# Mutating a minibinder against a Flavobacterium lipocalin-like protein

The target is a lipocalin-like domain-containing protein from Flavobacterium.

Target sequence: MKNAKLLLGLFAAAAIFSSCSGDDDAGSSTSAPLEGKWFYSKSGIAASGQEVLLDYDEHQSGCSKDYVEFVAGGVFNDVDYYTSECAFTNDASTWTRSGNTITIGTGANAEIATIVVLDNSTLKITSTDEEMPGAQFVSVYTRQ

Starting binder sequence: GKRKERKVIKAEWKGRPVIIVVEGKRIFILRIPKDKPVTLEEEKEFLRDLFKESGIDPSKVSSEVLNSLNPPLPAVEIDEKEGKIIFLNN

A model of the two together, with the target as the first chain:
């Protein structure tokens, strides 16, 4: 009964990226190609100039690492291996890029991410959520 | 394993708004807005109440974990069976 204080706590399960103002691609580590596979490495939250990142712990032992993929021409793949026989899901969508802003999907459900690091080995992106004012989701991927 | 989805929960604890982000057994607690300072003992009480309500057994949380609750961004790590709880101060 003590959780009766959790006000209307049911939320959609999707990963949430809000609109970002992203006109700042010239001063960061954004020189490498975005295209290709990027393997899940870390995720977390940033707030008040501080950041907590935790190792991604959902890779399926004995299988490829989970990854996202930016295919030239605009296909986006998000691949999750989840059984010891390497069954997987692919949450496929589209992507576009303008400067340091990546848009995944279209319309009202589009997810907006800001590139913070893009070099030959690392992709780090952030997104906002209107339910978390002043805080950002942070995701880190690696090429290998 | 199956990738866990992220949930964002707006809640109140003793009249204080908090935002709780749950990702499997990983729990981030955001104190937003920062209207009132909170003592370390009040934060520990909140964490114990949250553990109890979430089914996390607070007796399995080490004193080092509890004593880390004062930093602006305490990282509170509980083993895979117990989950992981992280405070972010706004």

Every structure and binding effect here is a computer prediction, not a measurement.

## 1. R3→A and R26→P

Is predicted binding preserved, improved, or reduced following the binder mutations R3→A and R26→P?

Prediction: Reduced, so the starting design remains the reference, on which variants are built and judged. Its loop residue R3 forms a salt bridge with target D78 and lies against Y40, Y56 and D80, while R26 pairs with target D57. The variant loses both positive charges, puts proline into a strand and cannot be placed reliably. Either mutation could be responsible.

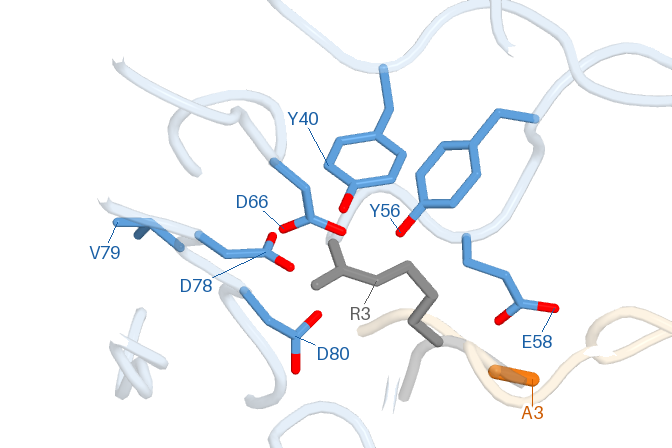
R3→A near target Y40, Y56, D78 and D80, with the old side chain gray, the new one orange and target residues blue. In every panel, a dashed line is a polar contact in that particular model; some don't hold up in repeat predictions, and the text doesn't count them.

## 2. G1→K

How does predicted affinity change with G1→K?

Prediction: Affinity falls. The backbone of binder G1 hydrogen-bonds to target E58 and Q60; with lysine, no convincing complex emerges. Although a positive charge might seem suited to E58, this end of the chain may need glycine's small size or flexibility.

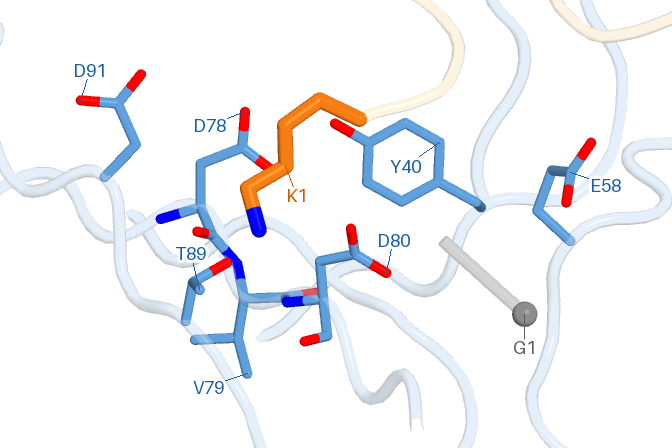
G1→K overlaid on the reference pose, near target E58, D78, D80 and D91.

## 3. I86→Q

What is the call on I86→Q: keep, cut, or indifferent?

Prediction: Cut; modelled binding worsens. I86, on the binder's fifth strand, rests against target V52 and L54. Glutamine leaves the binding geometry uncertain, plausibly because its polar amide is a poor partner for these hydrophobic side chains.

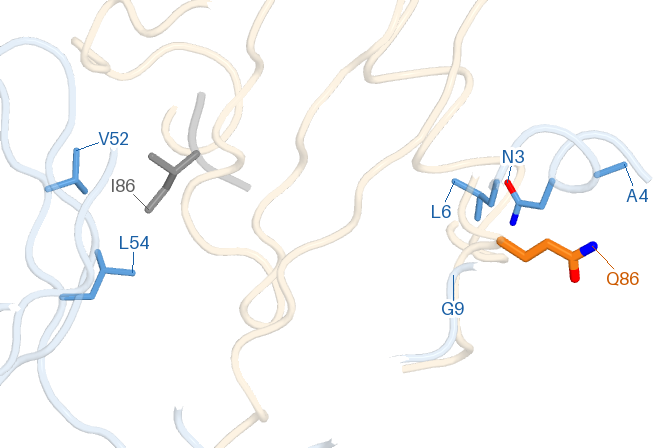
I86→Q overlaid on the reference pose, with target residues including V52 and L54.

## 4. R6→L and K10→Y

Do R6→L and K10→Y preserve, improve, or reduce predicted binding?

Prediction: They reduce it. Binder R6, in a loop, leans on target F137, and K10, on the first strand, forms a salt bridge with target E131. Leucine lacks arginine's reach, and tyrosine cannot supply the charge. The variant has no dependable pose, and the two effects cannot be separated.

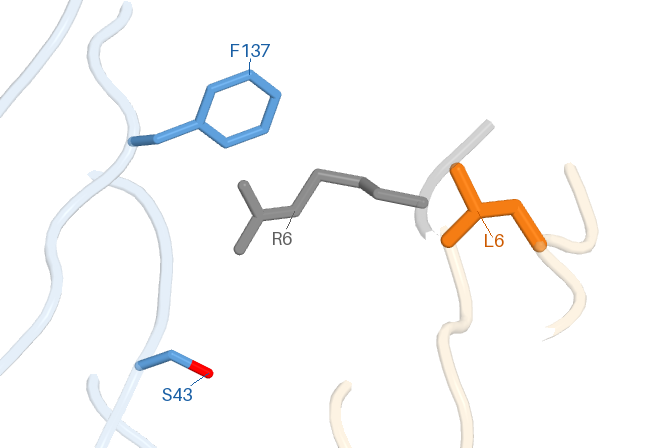
R6→L overlaid on the reference pose, beside target S43 and F137.

## 5. G1→Q and K4→H

What happens to predicted affinity with G1→Q and K4→H?

Prediction: It falls. In the reference, G1 makes backbone hydrogen bonds to target E58 and Q60, whereas K4 only grazes E58. The variant's placement is unclear. This fits a preference for glycine at position 1, though the histidine may also contribute.

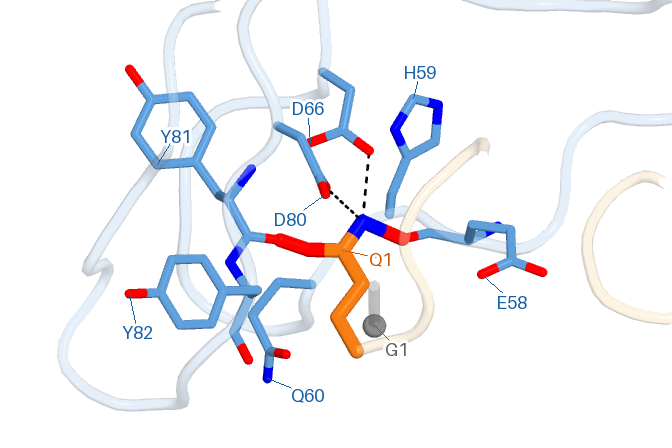
G1→Q near target E58, H59, Q60 and Y82.

## 6. P74→F

Keep, cut, or indifferent: where does P74→F belong?

Prediction: Keep; computed binding improves, and this variant becomes the reference. Neither proline nor phenylalanine at this fourth-strand position touches the target consistently. Elsewhere, binder L73 gains contact with target I45, and binder R3 adds a salt bridge to target D80. Proline lacks a backbone NH and fits strands poorly, so replacing it may help indirectly by steadying the sheet.

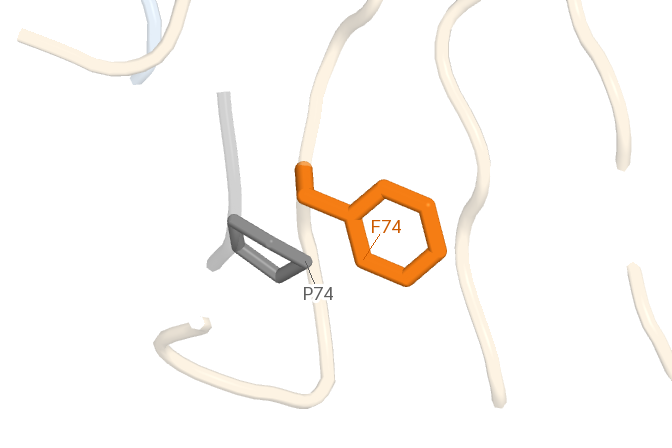
P74→F, with no target residue near enough to be drawn.

## 7. R26→E

Is predicted binding preserved, improved, or reduced following R26→E?

Prediction: Greatly reduced. R26, on the binder's third strand, contacts target L54, hydrogen-bonds to the D55 backbone and pairs with D57. Glutamate cannot donate that hydrogen bond and would probably repel D57, which may explain why no reliable complex is found.

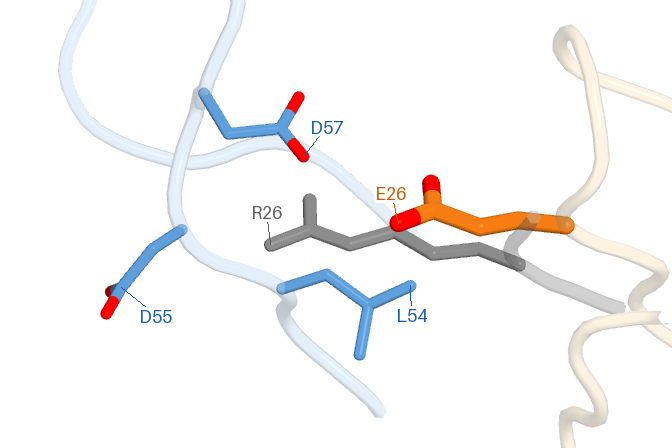
R26→E beside target L54, D55 and D57.

## 8. K4→R and F28→I

How does predicted affinity respond to K4→R and F28→I?

Prediction: It falls. Binder R4 gains salt bridges to target D57 and E58, where lysine only brushed E58. On the third strand, I28 retains phenylalanine's contacts with target I45 and L54 but loses G44, and binder R3 loses its bridge to target D80. A flat ring may cover the glycine better than a branched chain, although neither mutation is tested alone. New salt bridges do not guarantee a better design.

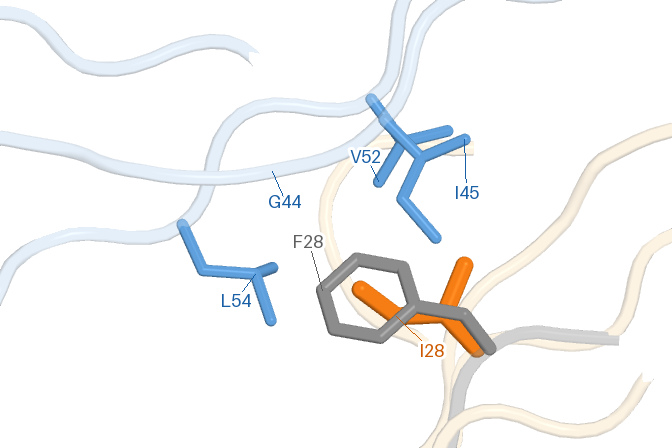
F28→I against target G44, I45, V52 and L54.

## 9. K7→V and L30→F

What is the call on K7→V with L30→F: keep, cut, or indifferent?

Prediction: Indifferent; expected binding is about flat, and the reference stays. Binder position 7 has no lasting target contact with either residue. L30 skims target A47 and A135, while F30 settles against both, plus I45 and M132. The binder shifts and its I32 meets target P133. The contacts do not explain why this extra packing brings no gain.

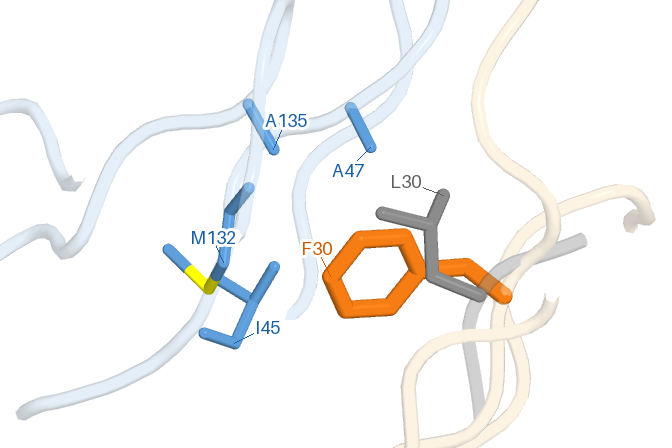
L30→F among target I45, A47, M132 and A135.

## 10. K2→M and L30→P

Is predicted binding preserved, improved, or reduced by K2→M and L30→P?

Prediction: Reduced. Binder residue 2 leaves target Y82 for the hydrophobic I104 and I125, and P30, like leucine before it, touches the target only lightly. The pose changes, and binder R3 loses its hold on target Y40. Methionine may draw the loop out of place, proline may disturb its strand, or both.

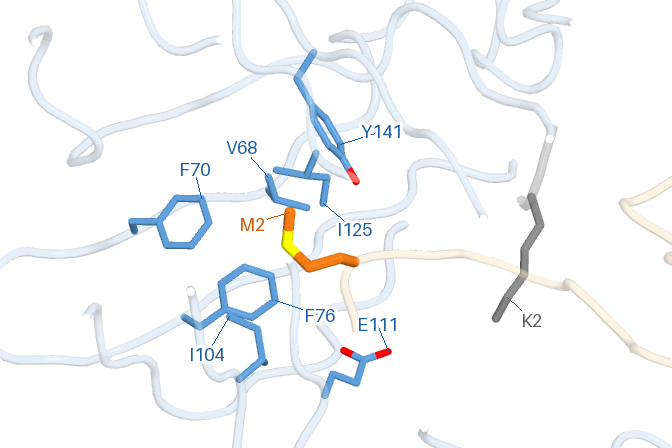
K2→M near target I104, E111, I125 and Y141, with the reference overlaid on the variant's pose.

## 11. F28→R

What change in predicted affinity results from F28→R?

Prediction: Affinity falls sharply. Binder F28 covers target G44, I45 and L54. With arginine, the binder finds no well-defined position, probably because burying a charge against this nonpolar patch is costly.

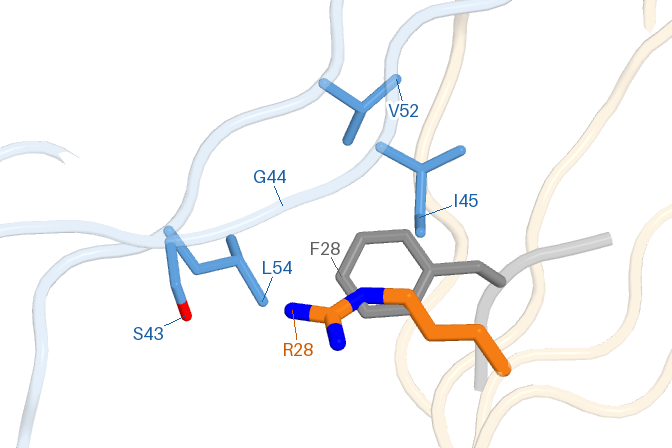
F28→R beside target G44, I45, V52 and L54.

## 12. V21→M and N90→G

Keep, cut, or indifferent for V21→M with N90→G?

Prediction: Cut; modelled binding worsens. V21, on the binder's second strand, sits against target I45, and the terminal N90 lightly touches target E51, V52 and L53. The variant's pose is uncertain. Methionine might crowd a site suited to compact valine, or glycine might loosen the tail.

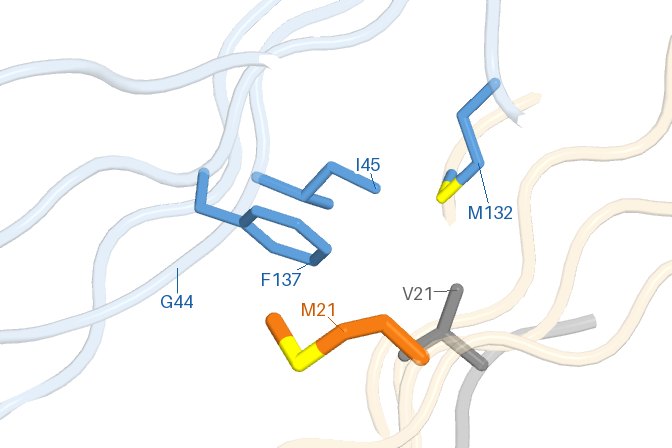
V21→M near target G44, I45, M132 and F137.

## 13. F28→R and N89→V

Do F28→R and N89→V together preserve, improve, or reduce predicted binding?

Prediction: They greatly reduce it. Binder N89 is a loop residue that just reaches target V52, while F28 lies on the hydrophobic patch around target I45. No trustworthy pose remains. F28→R alone causes a large loss, and valine at 89 does not rescue it.

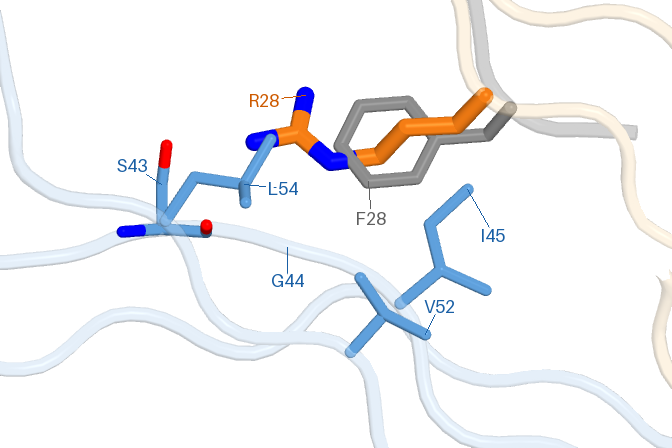
F28→R overlaid on the reference pose, near target G44, I45 and L54.

## 14. N70→T

How does predicted affinity change with N70→T?

Prediction: It holds roughly steady, and the reference is unchanged. Binder N70 grazes target Q50 from a loop; threonine makes no persistent contact. Binder R3 also loses its contact with target E58 and its bridge to D80, suggesting that these particular interactions are dispensable.

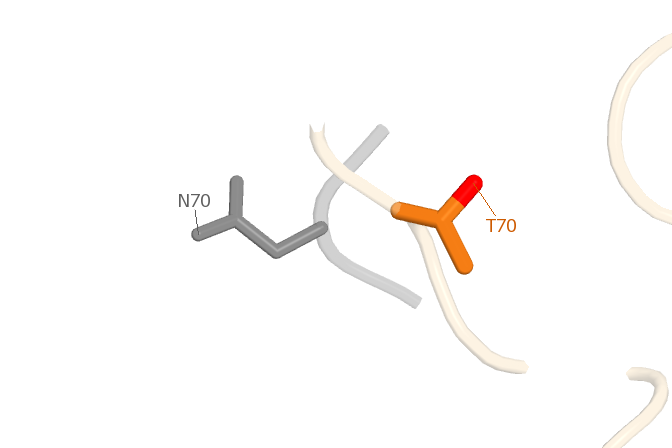
N70→T with the reference overlaid on the variant's pose and no target residue close enough to draw.

## 15. V8→F and N89→L

What is the call on V8→F with N89→L: keep, cut, or indifferent?

Prediction: Cut; computed binding is much worse. V8, on the binder's first strand, nestles against target M132, while N89 hardly meets target V52. The variant cannot be positioned with confidence. Phenylalanine may be too bulky for the valine's space, but leucine's share of the loss is unknown.

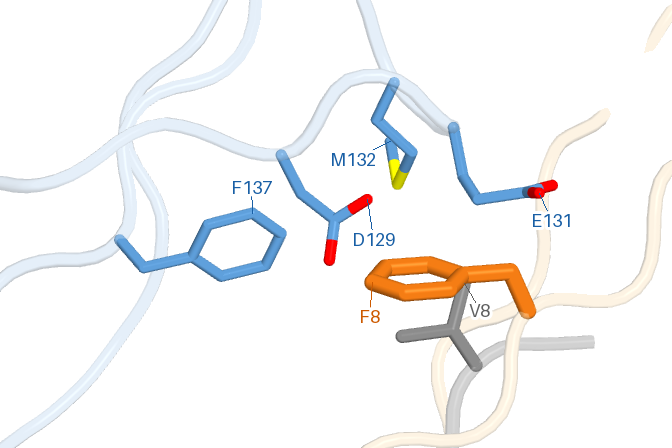
V8→F near target D129, E131, M132 and F137.

## 16. R3→L and N70→S

Is predicted binding preserved, improved, or reduced following R3→L and N70→S?

Prediction: Reduced. Binder R3 hydrogen-bonds to target Y40 and pairs with D78 and D80; in the altered pose, leucine offers only a backbone hydrogen bond to D78. Binder S70 loses a faint contact with target Q50. Since threonine is tolerated at 70, the missing arginine is the likelier cause, though this is not isolated.

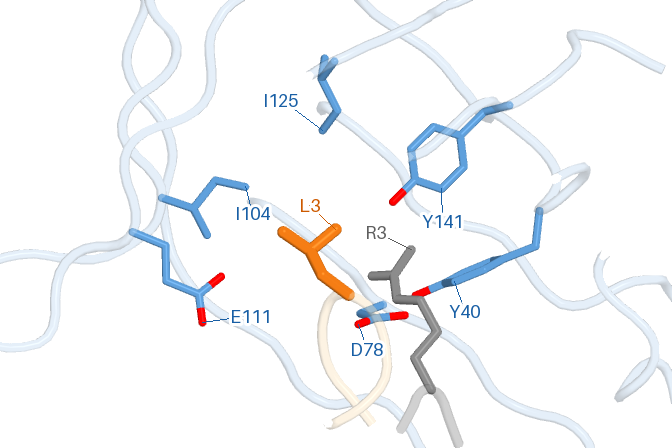
R3→L near target Y40, D78 and E111, with the reference overlaid on the variant's pose.

## 17. K7→E and P72→F

What happens to predicted affinity with K7→E and P72→F?

Prediction: It rises sharply, and both mutations join P74→F in the reference. Binder position 7 makes no steady target contact before or after, and loop position 72 loses proline's light touch on target S48. The binder repositions: its G1 trades target Q60 for D91, and its K2 trades target Y82 for Y40 and Y56. The benefit appears indirect, perhaps through loop shape or surface charge, and neither mutation can take sole credit.

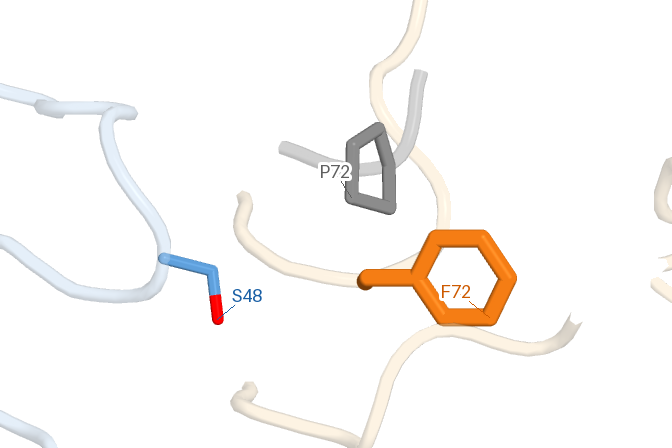
P72→F beside target S48.

## 18. G1→R and E77→Q

Keep, cut, or indifferent for G1→R with E77→Q?

Prediction: Cut; expected binding worsens. Binder Q77 removes a negative charge close to target D57, and R1 swaps glycine's backbone bond to target D91 for a salt bridge with D80. However, the pose moves and binder K2 loses its packing against target Y40, Y56 and E58. That disruption may outweigh the charge gains, consistent with the earlier glycine replacements, although E77→Q could contribute.

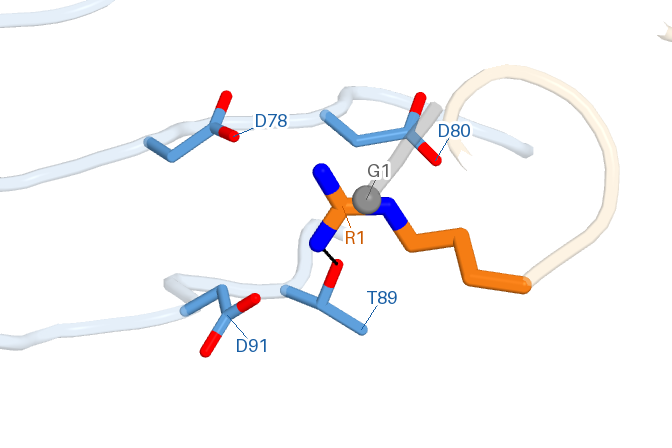
G1→R near target D78, D80 and D91, with the reference overlaid on the variant's pose.

## 19. F74→I and N89→I

Is predicted binding preserved, improved, or reduced by F74→I and N89→I?

Prediction: Reduced. Binder F74 brushes target V52, whereas I74 has no stable contact. Binder residue 89 leaves the edge of target L54 to lie against F17 and make backbone hydrogen bonds with S18 and C20. In the shifted complex, binder P17 and I32 lose target F17, and binder K2 loses its bridge to target D80. The new contacts may displace more useful ones.

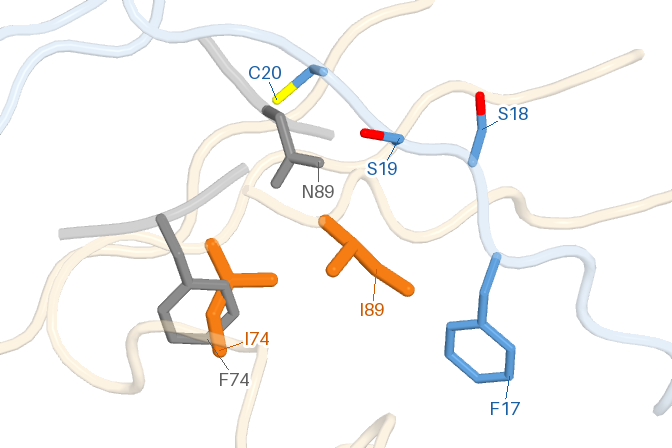
N89→I and F74→I with target F17, S18, S19 and C20, the reference overlaid on the variant's pose.

## What the predictions favor

The best design is variant 17, which carries K7→E, P72→F and P74→F. It has a confidently modelled interface and is predicted to bind far better than the start.

Final binder sequence: GKRKEREVIKAEWKGRPVIIVVEGKRIFILRIPKDKPVTLEEEKEFLRDLFKESGIDPSKVSSEVLNSLNPFLFAVEIDEKEGKIIFLNN

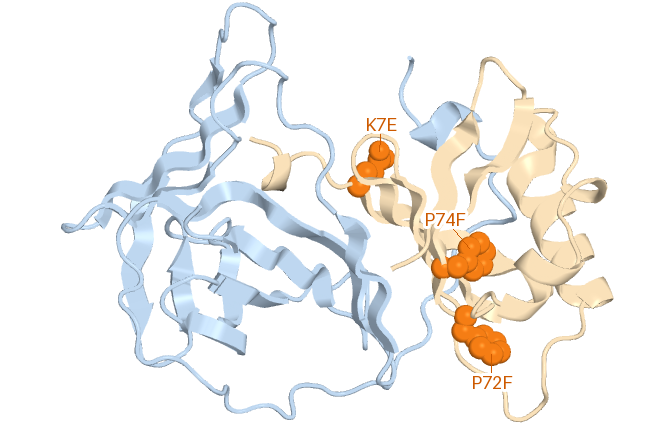
The final complex, with the target pale blue, the binder pale orange and side chains that differ from the start as orange spheres.

The predictions favor a hydrophobic binder sheet against target G44, I45, V52 and L54. Aromatic F28 lies there alongside V21, L73 and L88, while binder V8 and I19 meet target M132. Arginine at 28 and glutamine at 86 are each disfavored alone; larger residues at 8 and 21 fare poorly, though only tested in pairs.

Around this patch, they favor positive side chains facing the target's acids. Binder K2 pairs with target E58 and D80, R3 with target D78 and E111, K4 with target D91, and R26 with target D57. Reversing the charge at 26 is especially costly, and every variant replacing binder G1 or R3 does worse.

Finally, they favor phenylalanine over proline at binder position 74, and E7 together with F72. These residues scarcely touch the target, so they probably help by changing how the binder presents its other side chains.